Designing a helical minibinder against an HxlR-type domain

This site asks a binder to deal with nonpolar, polar and charged groups on one continuous surface. Covering exposed hydrocarbon is generally favorable, while covering a polar group strips away water that needs replacing. The target is an HTH hxlR-type domain-containing protein from Bacteroidota, and the binder has 65 residues.

Target sequence: MGVHDAMYVLGGKWKIYIITGLLFSPMRYSELLRNITGISGKALSRELKEMETNHLIKRTVNDTAPISVTYELTEYGQSTRSIIGVLSEWGEEHRELIVKGRES

Starting binder: SFEERRERRELLALLEALYQFKIIQRRVEAGEITPQQAAAMVIRAFSSREDRAEKEDAAEEAALQ

This is the structural model for those sequences.
Amino acid sequence: MGVHDAMYVLGGKWKIYIITGLLFSPMRYSELLRNITGISGKALSRELKEMETNHLIKRTVNDTAPISVTYELTEYGQSTRSIIGVLSEWGEEHRELIVKGRES
Amino acid sequence: SFEERRERRELLALLEALYQFKIIQRRVEAGEITPQQAAAMVIRAFSSREDRAEKEDAAEEAALQ
Repeated sequence: MGVHDAMYVLGGKWKIYIITGLLFSPMRYSELLRNITGISGKALSRELKEMETNHLIKRTVNDTAPISVTYELTEYGQSTRSIIGVLSEWGEEHRELIVKGRES
Repeated sequence: SFEERRERRELLALLEALYQFKIIQRRVEAGEITPQQAAAMVIRAFSSREDRAEKEDAAEEAALQ
């Protein structure tokens, strides 16, 4: 069950980028659009809609001036933290091994 | 082969991005940057590597035409 959901999180060009950012802080739509290099507004909206449909993120319309839309991970989406952490730890060790191999 | 070199490059790019995530996480824990700053930094780190790869692919396709 959880493995298939993790595959949806990791599948797709933009989803892992969005999740890794949202693991640190909720973000406004404009912040995501500004910081994801090369993404179009149409592509970002599509990815966010898919992630919302899959219960990974939730959208909040803030009563601010001007009105803003904020995205944050759901409890389910937050569960990816441990997966990302393990992969990051392994990737750090692997990268260090490759760098040391080159120096030898 | 070309396919093997591309797959290796993609793996290394992913591992580098995961390494950057770890570095940024440590900086937040140390109080050096805010969580909001970290979110923007990690997204840019991941997507910048992807953008370079796309530009390289586009240049290669143009050269083949």

The binder's first helix lies against the target helix running through Ile84 to Arg95 and reaches across to target Phe24. Its second helix covers target Tyr17, Thr20 and Gly21 and the loop around Thr37. All structures and changes in binding described here are computed predictions, with no laboratory measurement behind them. Each mutant is made from and compared with the working design, the best so far, which is initially the starting binder.

Glu16Trp/Ala38Ile is predicted to be strongly deleterious. In the working design, Glu16 forms a salt bridge with target Arg95 and Ala38 rests on target Phe24. The mutant cannot be placed reliably on the target. Loss of the charge pair or crowding by either larger side chain could be responsible.

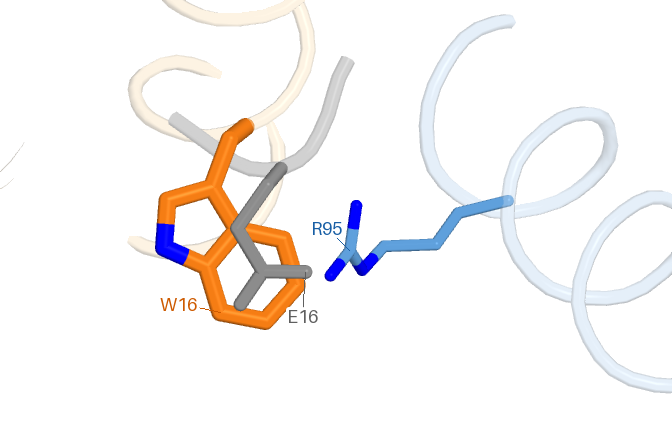
Glu16Trp beside target Arg95, with the old side chain gray, the new one orange and target residues blue. These views use one predicted model apiece and draw its polar contacts as dashes; some don't hold up in repeat predictions, and the text doesn't count them.

With Glu16Leu/Phe21Ala, predicted binding is weaker. Leucine cannot pair with target Arg95, and alanine lacks the first-helix ring that contacts target Thr20, Leu23, Phe24 and Ile84. No dependable bound structure emerges, and the two losses cannot be separated.

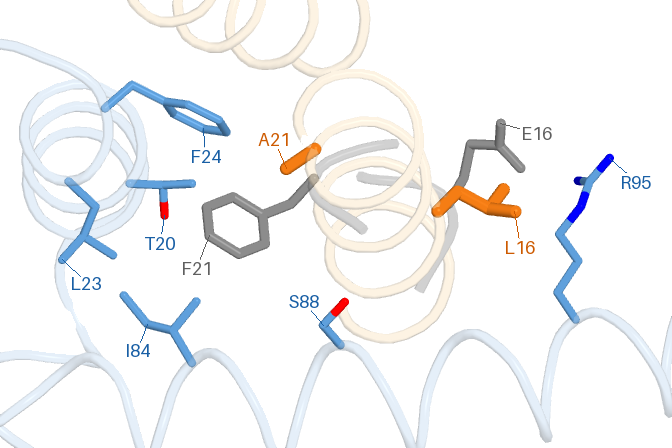
Glu16Leu/Phe21Ala with target Thr20, Leu23, Phe24, Ile84 and Arg95.

Ala39Leu makes the modelled interface deteriorate sharply. Ala39, on the second helix, sits against target Gly21 and Met27, and with leucine the binder's placement becomes uncertain. Glycine lets a neighboring helix approach closely, so there is probably room for a methyl group and little more.

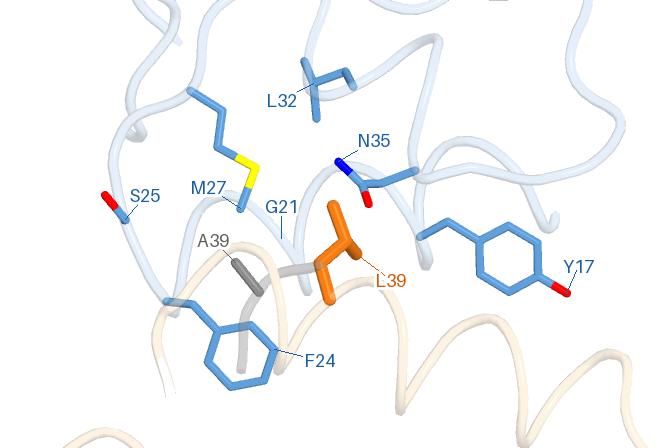
Ala39Leu among target Gly21, Phe24, Met27 and their neighbors.

Leu15Tyr/Val42Gln is predicted to be neutral. Leu15 lies on target Gly91 and His94, whereas tyrosine only grazes Glu92 and Arg95. Gln42 keeps valine's contacts with target Thr20 and Phe24 and adds Gly21. Binder Glu16 loses its salt bridge and binder Phe46 leaves target Thr20, without evident net cost.

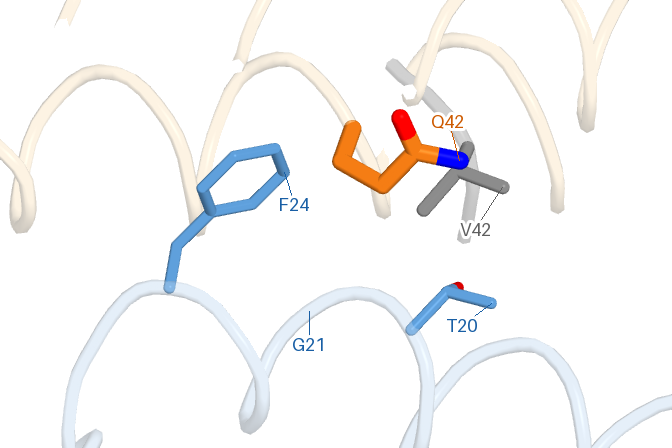
Val42Gln with target Thr20, Gly21 and Phe24.

Leu15Tyr/Leu18Ala leaves predicted binding about the same. Here Tyr15 reaches target Trp90 and Ile98. Ala18, like leucine, touches target Leu87 and Ser88 and makes a backbone hydrogen bond to Ser88. That bond needs no particular side chain, which may help explain the tolerance.

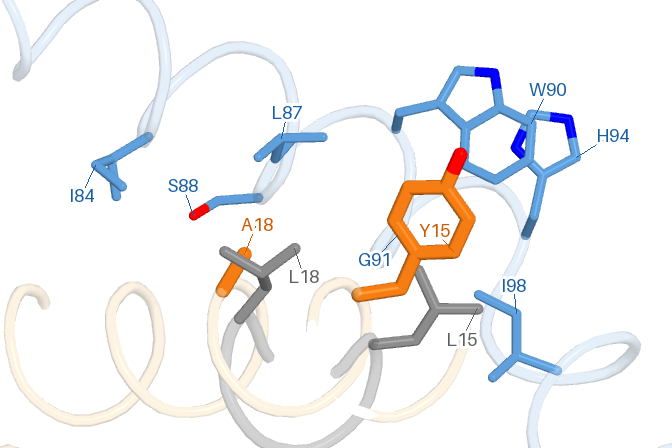
Leu15Tyr/Leu18Ala with target Leu87, Ser88, Trp90, His94 and Ile98.

For Leu12Tyr/Phe21Lys, predicted binding is much weaker. Leu12 only brushes target Ile98, while Phe21 occupies the largely nonpolar patch around target Leu23, Phe24 and Ile84. The mutant has no convincing bound arrangement. Burying a charge in that patch is the likelier cause, although the tyrosine may contribute.

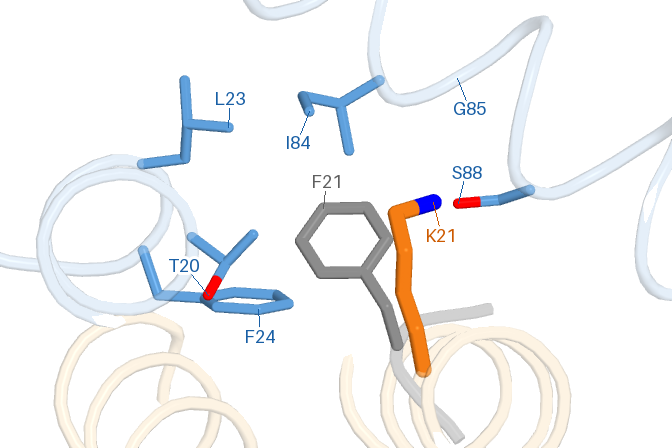
Phe21Lys laid onto the working design's pose, with target Thr20, Leu23, Phe24 and Ile84.

Leu18Phe/Phe46His comes out neutral in the prediction. Phe18 retains leucine's contacts and extends to target Ile84. His46 stays against target Tyr17 and trades packing on Thr20 for a hydrogen bond, while binder Arg44 loses contact with target Asn35. The effects may be small, or they may cancel.

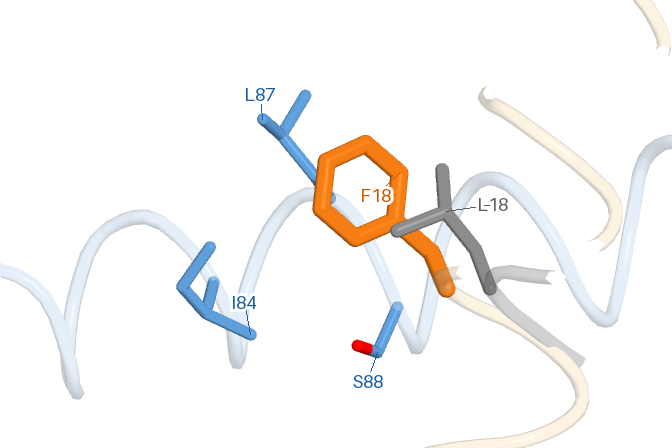
Leu18Phe with target Ile84, Leu87 and Ser88.

With Leu15Ile, the modelled interface is no better or worse. The side chain shifts from target Gly91 and His94 to Ile98, and binder Ser48 gains a hydrogen bond to target Thr37. One set of peripheral contacts seems as good as the other.

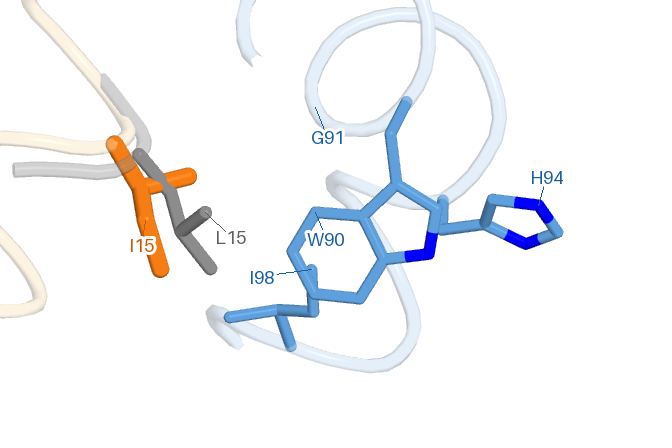
Leu15Ile with target Trp90, Gly91, His94 and Ile98.

Leu15Gln/Asp51Thr has little effect on predicted binding. Glutamine gives up leucine's packing and just skims target His94, while position 51 stays at the fringe of target Thr37. Leucine's contacts at position 15 thus appear dispensable.

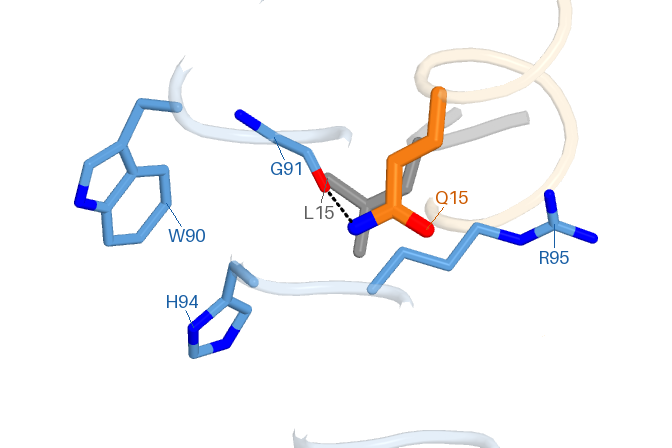
Leu15Gln with target Trp90, Gly91, His94 and Arg95.

Ala40Pro is predicted to be neutral. Proline settles against target Met27 and Asn35, which alanine hardly reaches. Proline usually disrupts helices, but this position is near the beginning of the second helix, where it is probably easier to accommodate.

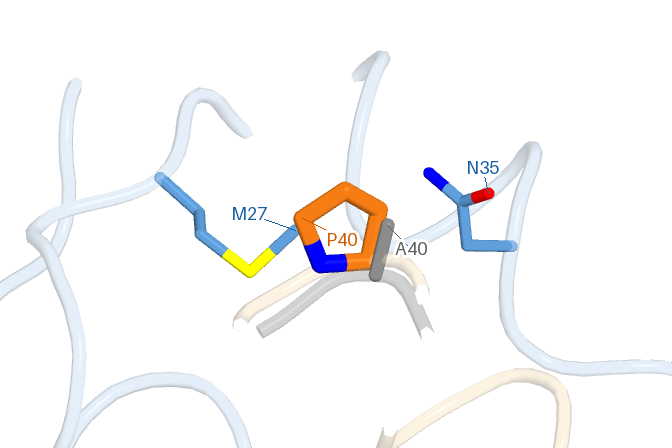
Ala40Pro with target Met27 and Asn35.

With Ala39Tyr/Ser47Met, the modelled interface deteriorates severely, and the binder has no well-defined position. Tyrosine puts a ring into the close approach to target Gly21. Methionine removes the hydroxyl of Ser47, a residue that hydrogen bonds to target Thr37 and the backbone of Asn35. Given Ala39Leu, crowding at position 39 could suffice.

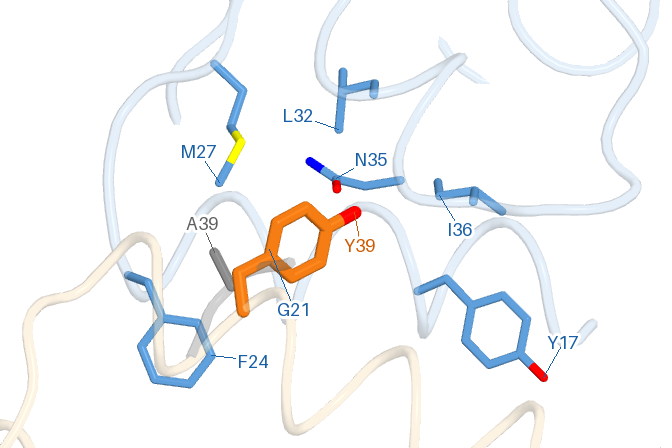
Ala39Tyr among target Tyr17, Gly21, Phe24, Met27 and Asn35.

Predicted binding is essentially unchanged by Tyr19Glu/Ser47Asn. Position 19 loses its packing on target Glu92 and only skirts Ser88 and Arg95. Asn47 still touches target Tyr17, Ile36 and Thr37 and bonds to the Thr37 backbone, though serine's other hydrogen bonds and binder Arg44's contact with target Asn35 disappear. Another small polar residue apparently serves this loop adequately.

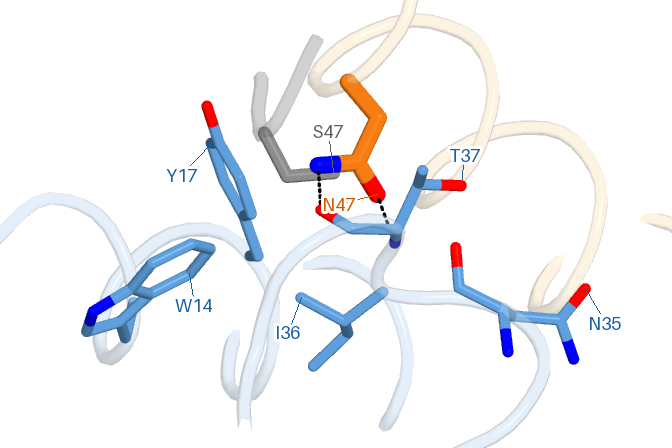
Ser47Asn with target Tyr17, Asn35, Ile36 and Thr37.

Glu50Met is predicted to be strongly beneficial. On the second helix, Glu50 lies against target Lys13 and Tyr17 without forming a salt bridge, and methionine touches only Tyr17. Since no contact is added, the gain may come from no longer partly burying a carboxylate beside an aromatic ring. This mutant becomes the working design.

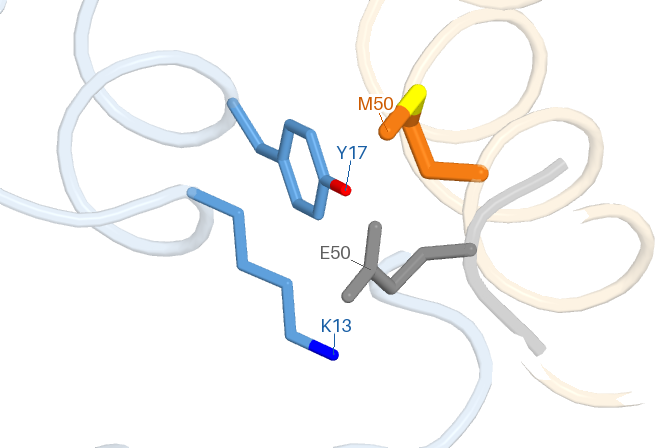
Glu50Met with target Lys13 and Tyr17.

Leu18Asn/Ala39Ile makes predicted binding far weaker and yields no reliable complex. Asparagine brings a polar amide to target Leu87, and isoleucine brings a branched side chain to target Gly21 and Met27. Either could hurt, but the result matches the other enlargements of Ala39.

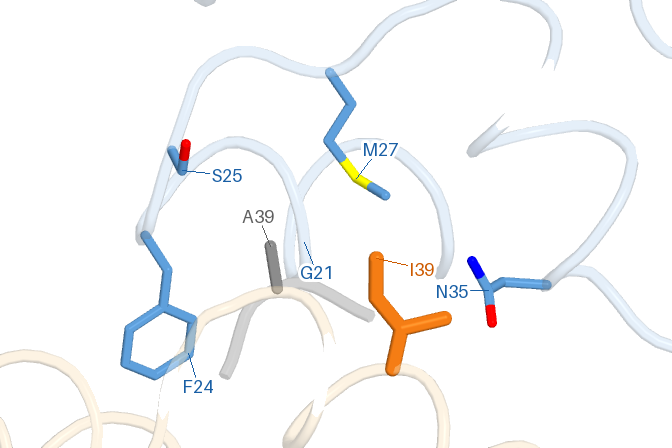
Ala39Ile laid onto the working design's pose, with target Gly21, Phe24 and Met27.

Phe46Tyr/Glu54Trp is predicted to be highly deleterious. Tyr46 keeps phenylalanine's contacts with target Ile16, Tyr17 and Thr20. Trp54 lies against target Lys13 and Tyr17 but forfeits glutamate's salt bridge to Lys13. The lost charge pair, a poorly satisfied hydroxyl at position 46, or both may account for the drop.

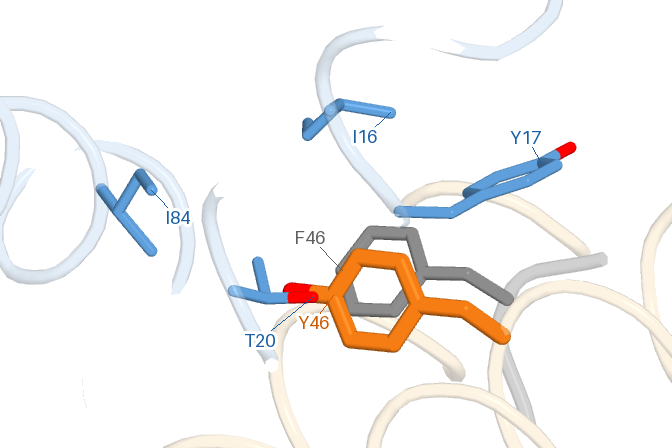
Phe46Tyr with target Ile16, Tyr17, Thr20 and Ile84.

With Leu12Asp/Leu18Phe, the modelled interface improves. Asp12 exchanges leucine's contact with target Ile98 for a hydrogen bond to His94. Phe18 spreads beyond target Leu87 and Ser88 to Ile16 and Ile84 and regains the backbone bond to Ser88, while binder Leu15 picks up target Gly91. Fuller nonpolar packing plausibly helps, but Leu18Phe was neutral alongside Phe46His, so neither substitution can take sole credit. Both join Met50 in the working design.

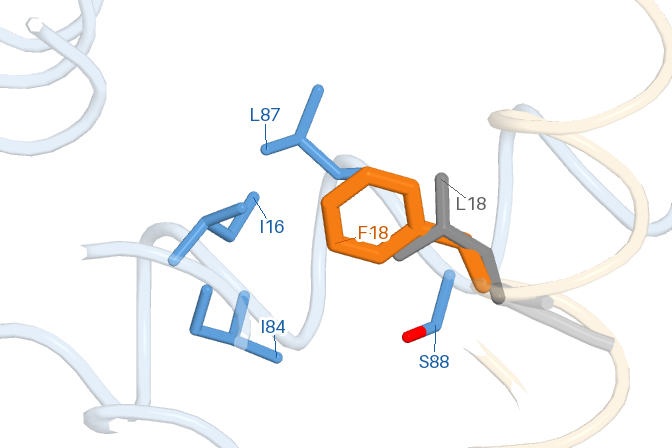
Leu18Phe with target Ile16, Ile84, Leu87 and Ser88.

Phe21Tyr leaves predicted binding where it was. The ring still meets target Thr20, Phe24 and Ile84, though no longer Leu23. Set beside the mutants carrying alanine or lysine here, this suggests that the aromatic ring is what counts. The working design keeps phenylalanine.

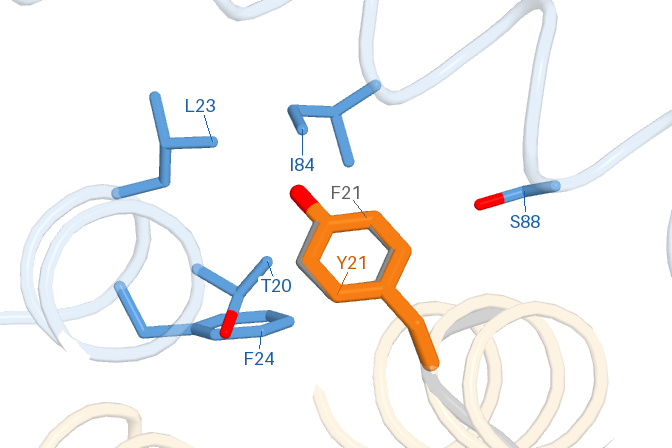
Phe21Tyr with target Thr20, Leu23, Phe24 and Ile84.

For Ala17Gly/Phe46Met, predicted binding is stronger. Binder position 17 has no consistent target contact before or after, and Met46 touches target Tyr17 and Thr20 just as phenylalanine does. Binder Phe18 stops packing against target Ser88, and binder Met50 leaves target Tyr17. These contacts do not explain the gain, although flexible methionine might fit with less strain. Both substitutions are carried forward.

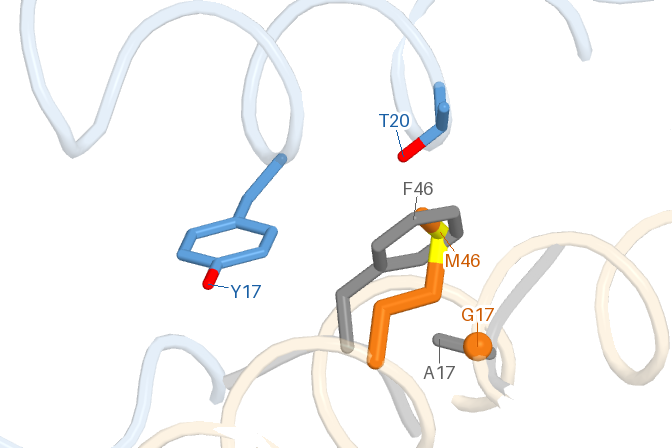
Ala17Gly/Phe46Met with target Tyr17 and Thr20.

Phe18Ser/Lys22His causes the modelled interface to deteriorate greatly. Serine keeps target Leu87 and the backbone bond to Ser88 but loses Ile16 and Ile84. His22 touches target Ser88 and hydrogen bonds to Glu92, in place of lysine's salt bridges to Glu89 and Glu92. Binder Asp12 and Arg26 also lose their links to target His94 and Glu92, respectively, though Met50 returns to target Tyr17. Because a mutant with Ala18 was tolerated, the lost charge pairs may matter as much as the lost ring.

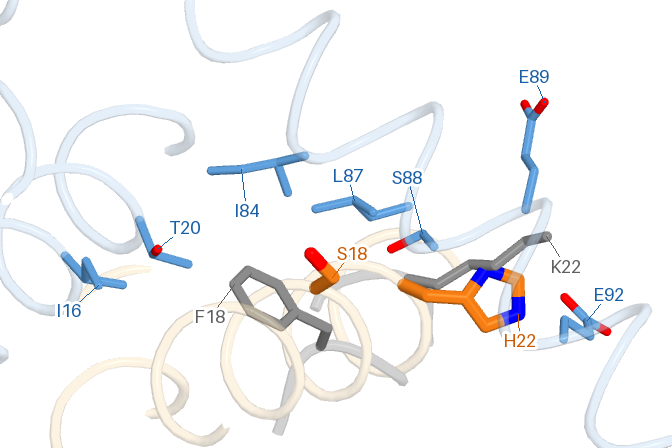
Phe18Ser/Lys22His with target Ile16, Ile84, Leu87, Ser88, Glu89 and Glu92.

The best design of the series is Leu12Asp/Ala17Gly/Leu18Phe/Phe46Met/Glu50Met. Its interface is modelled with confidence, and its predicted binding is much stronger than that of the starting binder.

Its sequence: SFEERRERRELDALLEGFYQFKIIQRRVEAGEITPQQAAAMVIRAMSSRMDRAEKEDAAEEAALQ

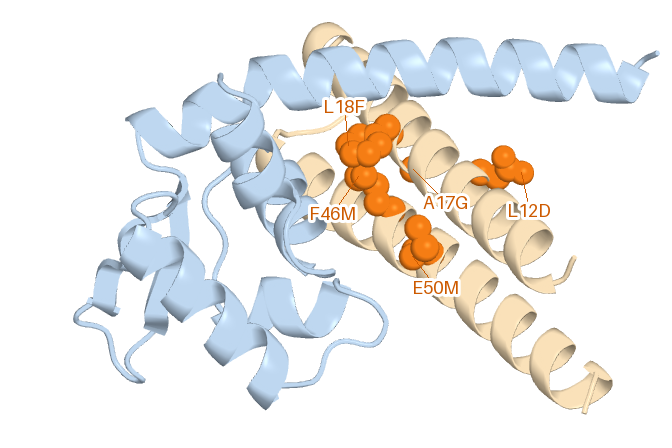
The whole complex, with the target pale blue, the binder pale orange and the side chains that differ from the start as orange spheres.

The predictions favor a nonpolar center with polar partners around it. On the binder's first helix, that means an aromatic ring at position 21 against target Phe24 and Ile84, with Phe18 covering target Ile16, Ile84 and Leu87. On the second, it means a small Ala39 over target Gly21, with Val42 and Ile43 packed nearby and Met46 on target Tyr17 and Thr20. Methionine in place of glutamate at position 50 is the only gain traced to a single substitution, since Phe18 arrives with Asp12 and Met46 with Gly17.

At the rim, the favored design pairs Glu16 with target Arg95, Lys22 and Arg26 with the acidic patch at target Glu89 and Glu92, and Glu54 with target Lys13. Asp12 bonds to target His94, and a small polar residue at position 47 meets the target's Thr37 loop. Binder position 15 tolerates varied side chains. The clearest thing to avoid is bulk at position 39. On the less direct evidence of double mutants, the predictions also disfavor a tiny or charged residue at 21, tyrosine at 46 combined with tryptophan at 54, and removing Phe18 and Lys22 together.